The target is an ASCH domain-containing protein from Alphaproteobacteria.

Target sequence: MADLPSTVSGPDLLRLADRVAACQIKALSIKQPWPNRIFHDGKDVENRDWPTKGRGWFIVHAGVSKSECCEAEAALPRGGVVGMARITDCVTEMDSDWFRGRYGFVLRDAFPLPLVACKGALGFFRLPPETCAAVANEIRARAAQAGGPRDG

Starting minibinder sequence: VSAEKVYKLLKSGDQDDKDEVKYQLKLVVKYGSKEDKEALEKIKKEFDDNEMFKYILKIVEAEQ

Every structure and outcome described here is a computed prediction, not an experimental measurement.

## Variant 1: N50→D, K54→M, Y55→E

Binder loop residue N50 hydrogen-bonds to the backbone of target L122 and F124. In the binder's helix 4, Y55 rests on target W50 and P51, while K54 has no steady partner. Together, N50→D, K54→M and Y55→E are likely a large setback for predicted binding.

The variant cannot be placed reliably on the target. Lost hydrogen bonds or lost packing could be responsible. The starting design remains the parent sequence, the best so far and the basis for the next mutation.

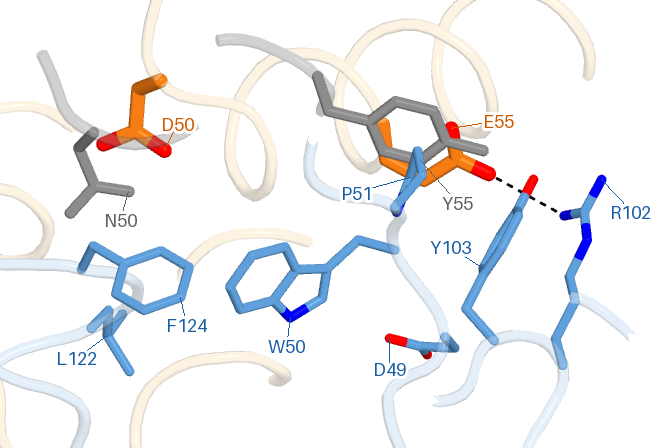
Y55→E and N50→D near target W50, P51, L122 and F124, with old side chains gray, new ones orange and target residues blue. In every panel, a dashed line is a polar contact in that particular model; some don't hold up in repeat predictions, and the text doesn't count them.

## Variant 2: G13→I

Binder G13, in the loop before helix 2, makes a backbone hydrogen bond to target S29. G13→I is predicted to make binding weaker.

No dependable binding mode emerges. A bulky, branched side chain may crowd this site or restrict the loop's shape, and the mutation is dropped.

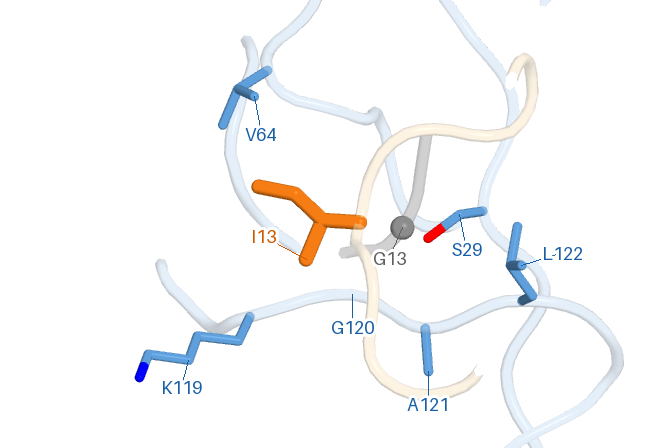
G13→I beside target S29, V64, G120 and L122.

## Variant 3: G13→S, Q15→E, V21→L

Binder G13 bonds to target S29. In helix 2, Q15 hydrogen-bonds to target R48 and the S29 backbone, and V21 only grazes target L122. With G13→S, Q15→E and V21→L, predicted target engagement improves relative to the parent sequence.

Binder E15 forms a salt bridge with target R48 and a hydrogen bond with W50, despite lying near the target's acidic D49. Binder S13 sits against target G120, L21 reaches target L122, and S12 gains a backbone hydrogen bond to that same leucine. Charge pairing and fuller hydrophobic contact plausibly both help, though their shares are unknown. All three mutations are carried forward.

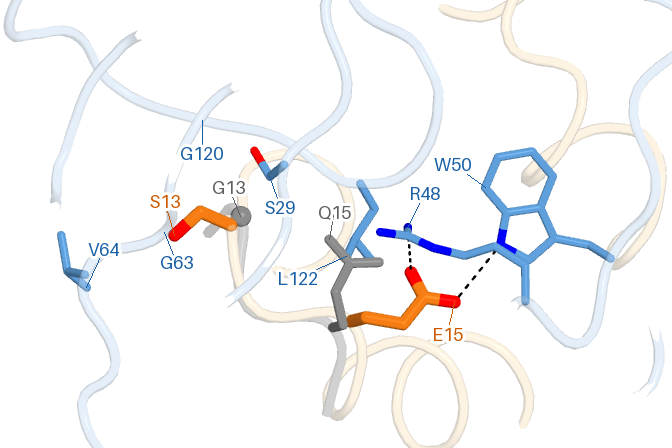
Q15→E and G13→S among target S29, R48, W50 and G120.

## Variant 4: D49→M

The binder's own D49, in the loop before helix 4, lies against target K26 and forms salt bridges with K26 and R126. In the D49→M variant, modelled recognition of the target is poorer.

Only the backbone hydrogen bond to target K26 survives. Neutral methionine cannot pair with the two basic side chains, which probably explains the loss. The aspartate stays.

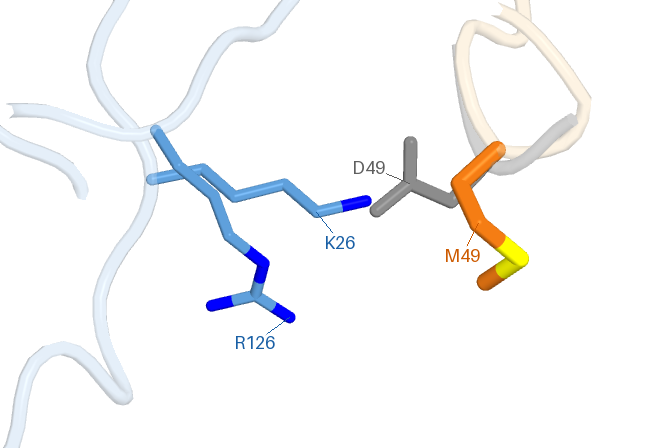
D49→M facing target K26 and R126.

## Variant 5: D14→A, E15→L, D49→Q

All three binder acids form salt bridges: loop residue D14 with target K31, E15 with target R48, and D49 with target K26 and R126. Were the binder to take on D14→A, E15→L and D49→Q, the expected result would be a large loss of binding.

The complex has no well-defined arrangement, plausibly because charge pairs disappear from separate parts of the interface at once. The parent sequence stands.

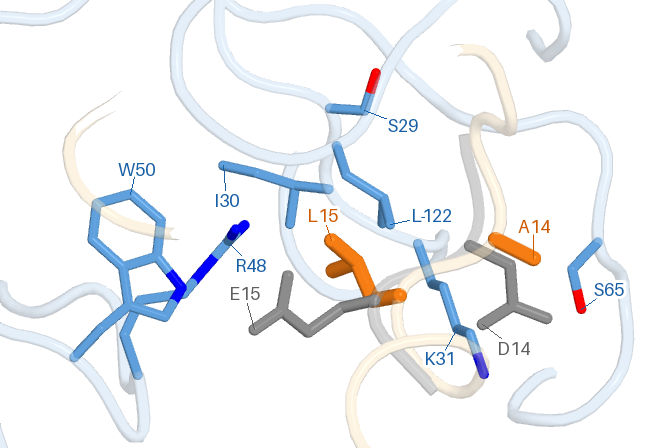
E15→L and D14→A near target K31, R48 and W50.

## Variant 6: M52→E

Binder M52, in helix 4, nestles against target W50, L122 and G123. In sum, M52→E is a predicted setback.

Glutamate keeps those neighbours and adds hydrogen bonds to target W50 and the G123 backbone, but brings its charge near target D49. Binder L10 and S12 lose their backbone bonds to target L122, and D14 its salt bridge to target K31. The new bonds apparently do not repay the cost of a charge in this largely nonpolar site. Methionine is retained.

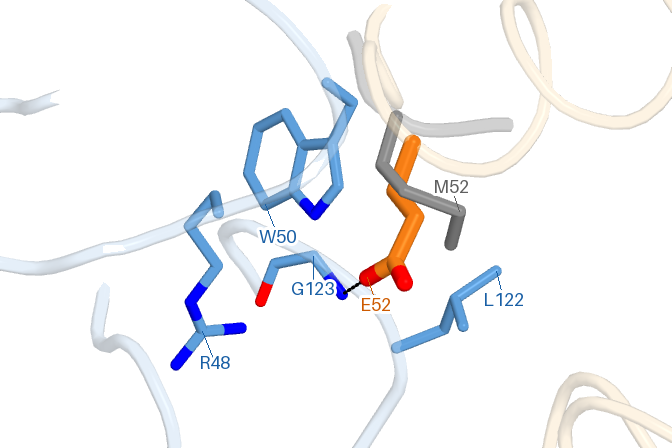
M52→E against target W50, L122 and G123.

## Variant 7: L9→M, D17→A, N50→D

Binder L9 in helix 1 and D17 in helix 2 only brush target L122, whereas N50 hydrogen-bonds to its backbone. L9→M, D17→A and N50→D are likely a major setback, by the prediction.

Binder M9 and A17 remain marginal, and D50 loses the hydrogen bond. Asparagine can donate a hydrogen to a backbone carbonyl and aspartate cannot, so N50→D is a reasonable suspect, though it is not tested alone. None is kept.

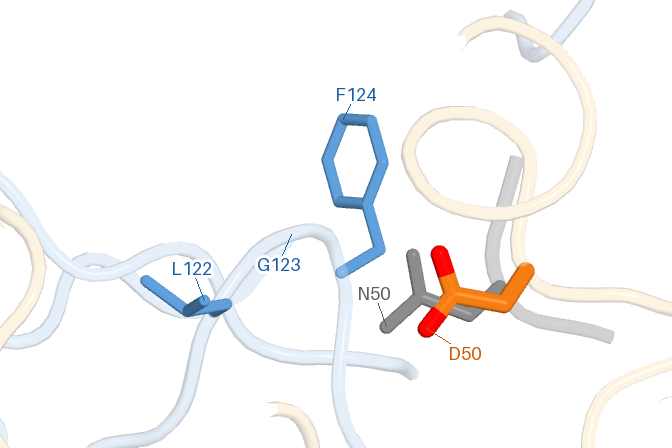
N50→D beside target L122, G123 and F124.

## Variant 8: Y55→L

Binder Y55 lies across target W50 and P51. Y55→L makes predicted binding stronger.

Leucine touches only target P51, and binder N50 regains a hydrogen bond to the target's F124 backbone, present in the starting design. The aromatic ring appears dispensable, and a smaller side chain may let the nearby loop settle more closely. L55 enters the parent sequence.

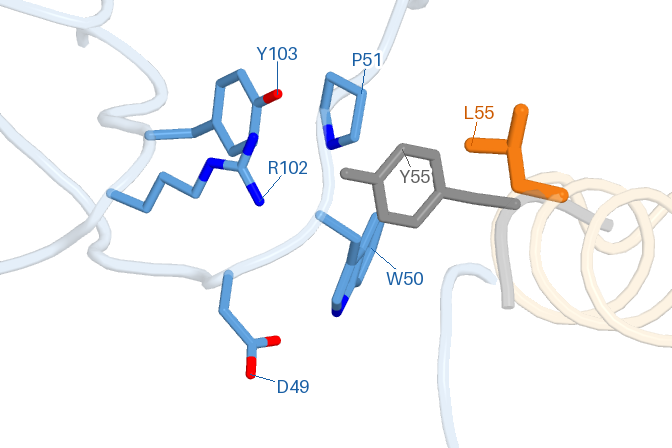
Y55→L next to target W50 and P51.

## Variant 9: D16→N, E51→I, L55→I

Binder D16, in helix 2, pairs with target K31. In helix 4, E51 hydrogen-bonds to target T52 and the K53 backbone, and L55 contacts target P51. With D16→N, E51→I and L55→I, computed engagement falls far below that of the parent sequence.

No reliable placement is found. Asparagine lacks the charge for a salt bridge and isoleucine's side chain cannot hydrogen-bond, so either loss could matter. The set is discarded.

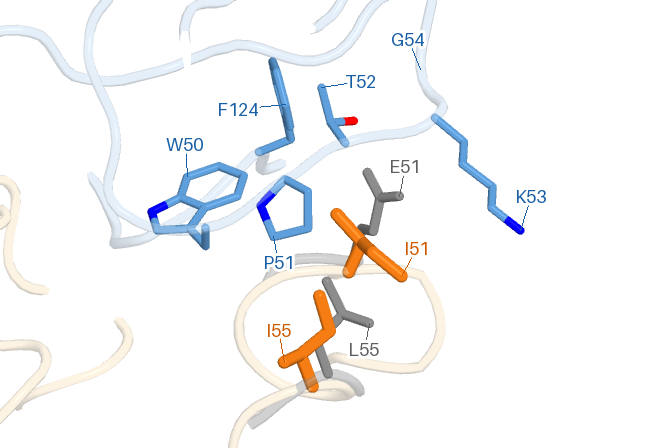
E51→I and L55→I near target P51, T52 and K53.

## Variant 10: D16→Y

Binder D16 bridges to target K31 while sitting near the like-charged target E68. In the D16→Y variant, predicted recognition is much poorer.

Tyrosine makes only glancing contact with target K31. The salt bridge seems worth more than any relief from repulsion, and the ring may also be hard to accommodate. D16 stays.

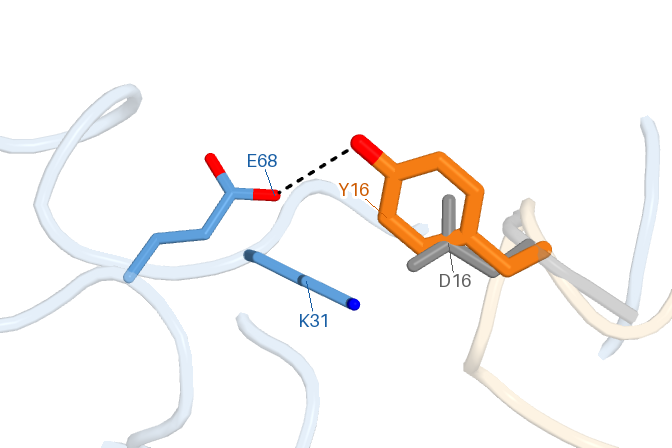
D16→Y with target K31 and E68.

## Variant 11: D16→E, K18→V, M52→L

Binder D16 pairs with target K31, while K18, also in helix 2, pairs with target D49 and leans on W50. Binder M52 contacts target W50, L122 and G123. Were the binder to adopt D16→E, K18→V and M52→L, a loss of binding would be expected.

E16 and L52 preserve their predecessors' contacts, but V18 merely skims target L122. Binder L21 and L55 lose their packing, although L10 gains contact with target L122, and E46 and D48 engage target R126. The shortening at position 18 may be the main cost, but it is not isolated. The parent sequence is unchanged.

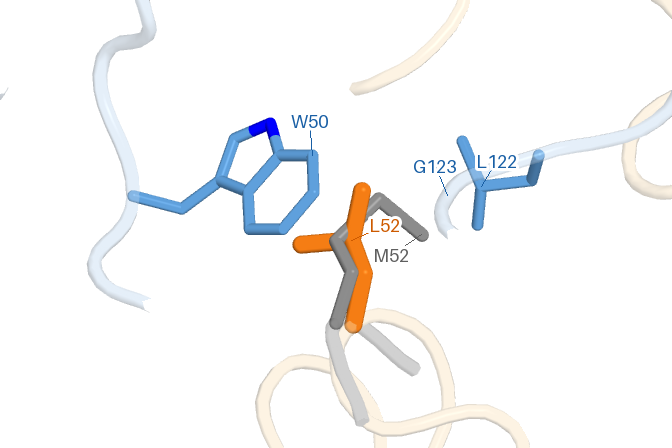
M52→L among target W50, L122 and G123.

## Variant 12: K11→F, K18→R, L55→Q

Binder K11, in helix 1, hardly reaches target G120 and A121. K18 engages target D49 and W50, and L55 rests on target P51. Taken together, K11→F, K18→R and L55→Q are a predicted improvement.

F11 stays peripheral, and R18 lies against target W50 without the former salt bridge. Q55 keeps the contact with target P51 and adds a hydrogen bond to its backbone, while binder S12 gains packing against target L122. Binder E15 and D19 no longer sit close to target D49. Arginine's flat, charged end suits an aromatic neighbour, but the new bond or eased repulsion could equally contribute. All three mutations are carried forward.

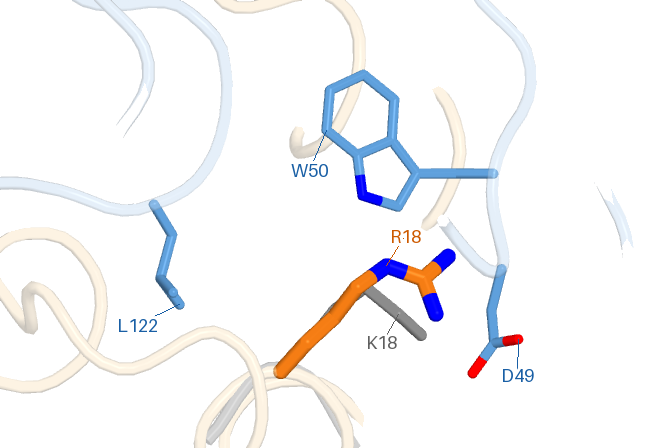
K18→R near target D49, W50 and L122.

## Variant 13: F11→N, S13→L, E15→S

Binder S13 now fits against target G63 and G120 and hydrogen-bonds to the V64 backbone. Binder F11 is peripheral, and E15 holds target R48 and W50. F11→N, S13→L and E15→S are likely a severe setback for modelled binding.

The binder's position becomes uncertain. Leucine may be too large for position 13, and serine at 15 cannot replace a salt bridge. None is adopted.

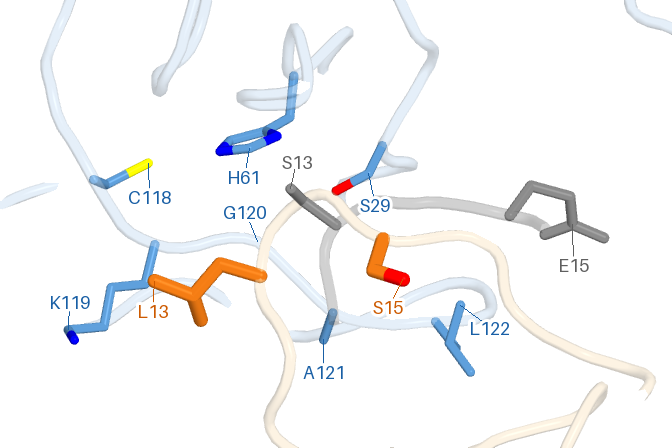
S13→L and E15→S, overlaid on the parent's pose, near target S29, H61 and G120.

## Variant 14: R18→Y, E51→K, Q55→I

Binder R18 contacts target W50, E51 bonds to target T52 and K53, and Q55 bonds to target P51. R18→Y, E51→K and Q55→I are predicted to make binding much weaker.

There is no trustworthy complex to inspect. All three mutations face one continuous target loop, so the charge reversal and lost hydrogen bonding may compound each other. The parent sequence stands.

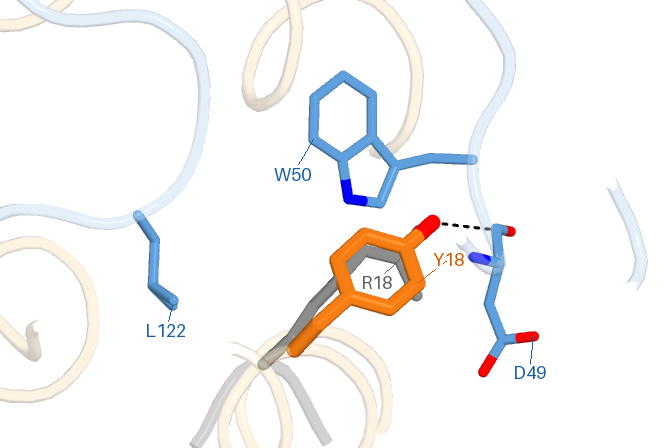
R18→Y beside target D49, W50 and L122.

## Variant 15: F11→N, S13→L, Q55→R

Binder F11 grazes target G120 and A121, S13 fits beside target G63, V64 and G120, and Q55 holds target P51. With F11→N, S13→L and Q55→R, predicted engagement is sharply reduced relative to the parent sequence.

Placement is unreliable even with binder E15 intact. Crowding at position 13 would fit the earlier G13→I result, though the other mutations may contribute. All are dropped.

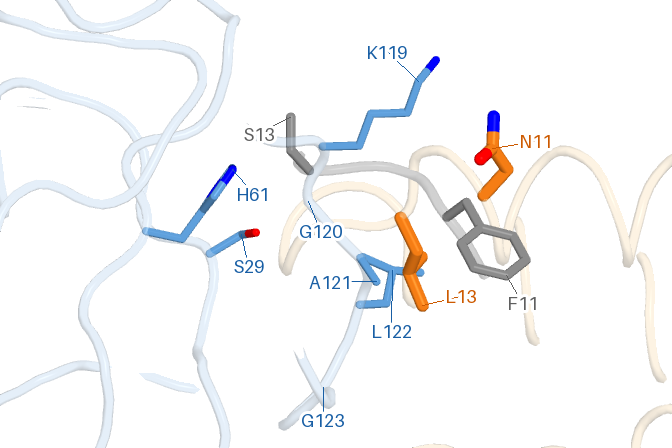
S13→L and F11→N, overlaid on the parent's pose, near target S29, H61, G120 and A121.

## Variant 16: S13→L, R18→D, D49→L

Binder S13 bonds to the target's V64 backbone, R18 rests on target W50, and D49 pairs with target K26 and R126. In the variant with S13→L, R18→D and D49→L, computed recognition is far poorer.

No clear binding mode remains. Likely liabilities include bulk at position 13, a new acid near target D49, and removal of the binder's carboxylate at 49. The variant is set aside.

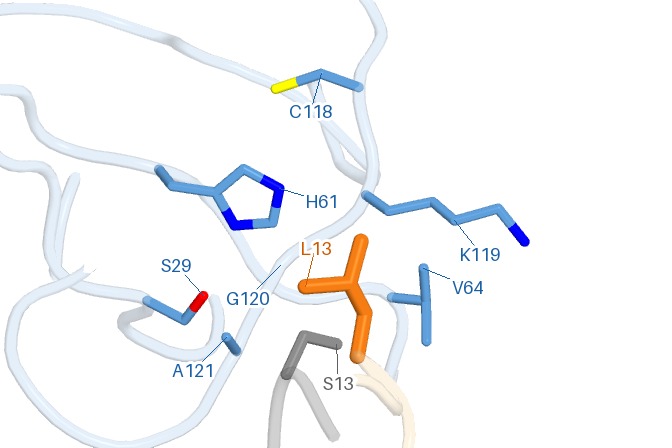
S13→L, overlaid on the parent's pose, among target S29, H61, V64 and G120.

## Variant 17: D16→K

Binder D16 lies near both target K31, its salt-bridge partner, and target E68. Were the binder to take on D16→K, the predicted result would be weaker binding.

Lysine places a like charge beside target K31 and gains no bridge to E68, suggesting that K31 sets the preference here. The contacts do not explain why tyrosine costs more than this charge reversal. Aspartate is kept.

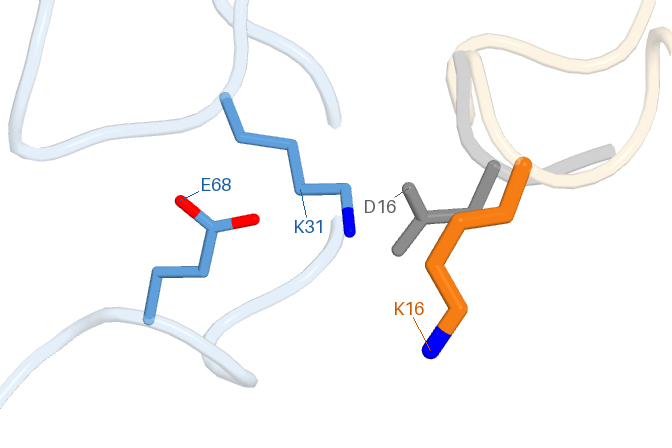
D16→K near target K31 and E68.

## Variant 18: D17→Y, R18→L, Q55→F

Binder D17 scarcely meets target L122, R18 lies on target W50, and Q55 bonds to the target's P51 backbone. Overall, D17→Y, R18→L and Q55→F are a large predicted setback.

Y17 finds no steady partner, and L18 only brushes target D49 and W50. F55 covers target W50 and P51 but lacks the hydrogen bond. Although binder E15 gains packing against target W50, S12 and L21 lose theirs against target L122, and S13 loses its bond to target V64. Added hydrophobicity seems a poor substitute for these specific contacts, and none of the mutations is kept.

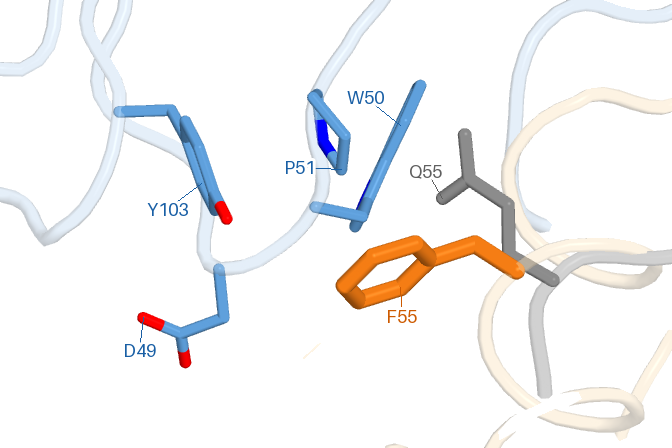
Q55→F beside target W50, P51 and Y103.

## Variant 19: S13→N, E15→L, E51→R

Binder S13 bonds to target V64, E15 to target R48 and W50, and E51 to target T52 and K53. S13→N, E15→L and E51→R are likely a major setback for predicted binding.

The variant has no dependable position on the target. It enlarges residue 13 and removes two well-connected acids, any of which could account for the result. The parent sequence is retained.

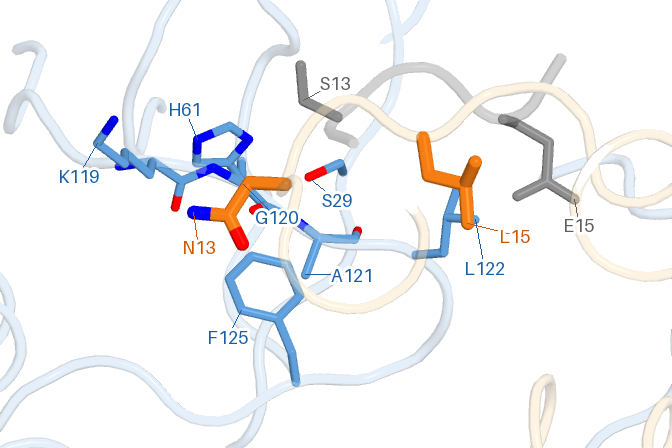
S13→N and E15→L, overlaid on the parent's pose, near target S29, H61, G120 and L122.

## What the predictions favor

The best design carries K11→F, G13→S, Q15→E, K18→R, V21→L and Y55→Q, the last by way of leucine. Its predicted binding is far better than that of the starting design.

Final sequence: VSAEKVYKLLFSSDEDDRDELKYQLKLVVKYGSKEDKEALEKIKKEFDDNEMFKQILKIVEAEQ

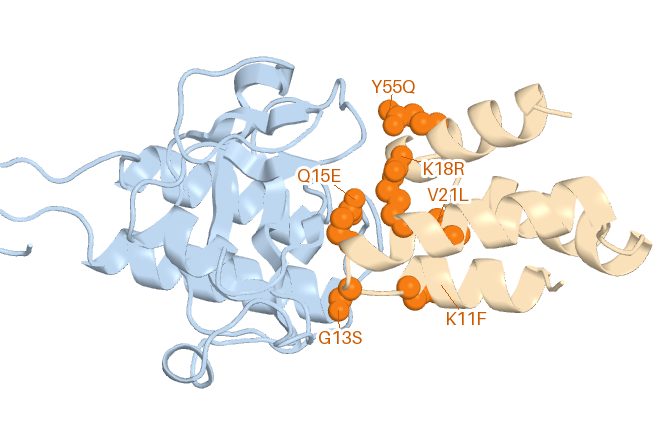
The final complex, with the target pale blue, the binder pale orange and side chains that differ from the start as orange spheres.

The predictions favor binder acids facing the target's basic residues: D14 and D16 at target K31, E15 at target R48, and D49 at target K26 and R126. Single mutations support this at positions 16 and 49, while the evidence for 14 and 15 comes from combinations.

They also favor nonpolar side chains around target L122, supplied by binder L21 and M52. M52 additionally meets target W50, as does the long, basic side chain at binder position 18. Hydrogen bonds to the target's backbone complete the interface, from the main chain of binder L10 and S12 and from the polar residues S13, N50, E51 and Q55. Position 13 appears to need a small residue. At 55, leucine outperforms tyrosine, and glutamine belongs to the best combination.

The changes to avoid are neutralizing or reversing the paired acids, enlarging residue 13 beyond serine, and placing an acid at 52. Variants that replace N50 or E51, or remove the positive charge at 18, also fare poorly in the predictions, though always alongside other mutations.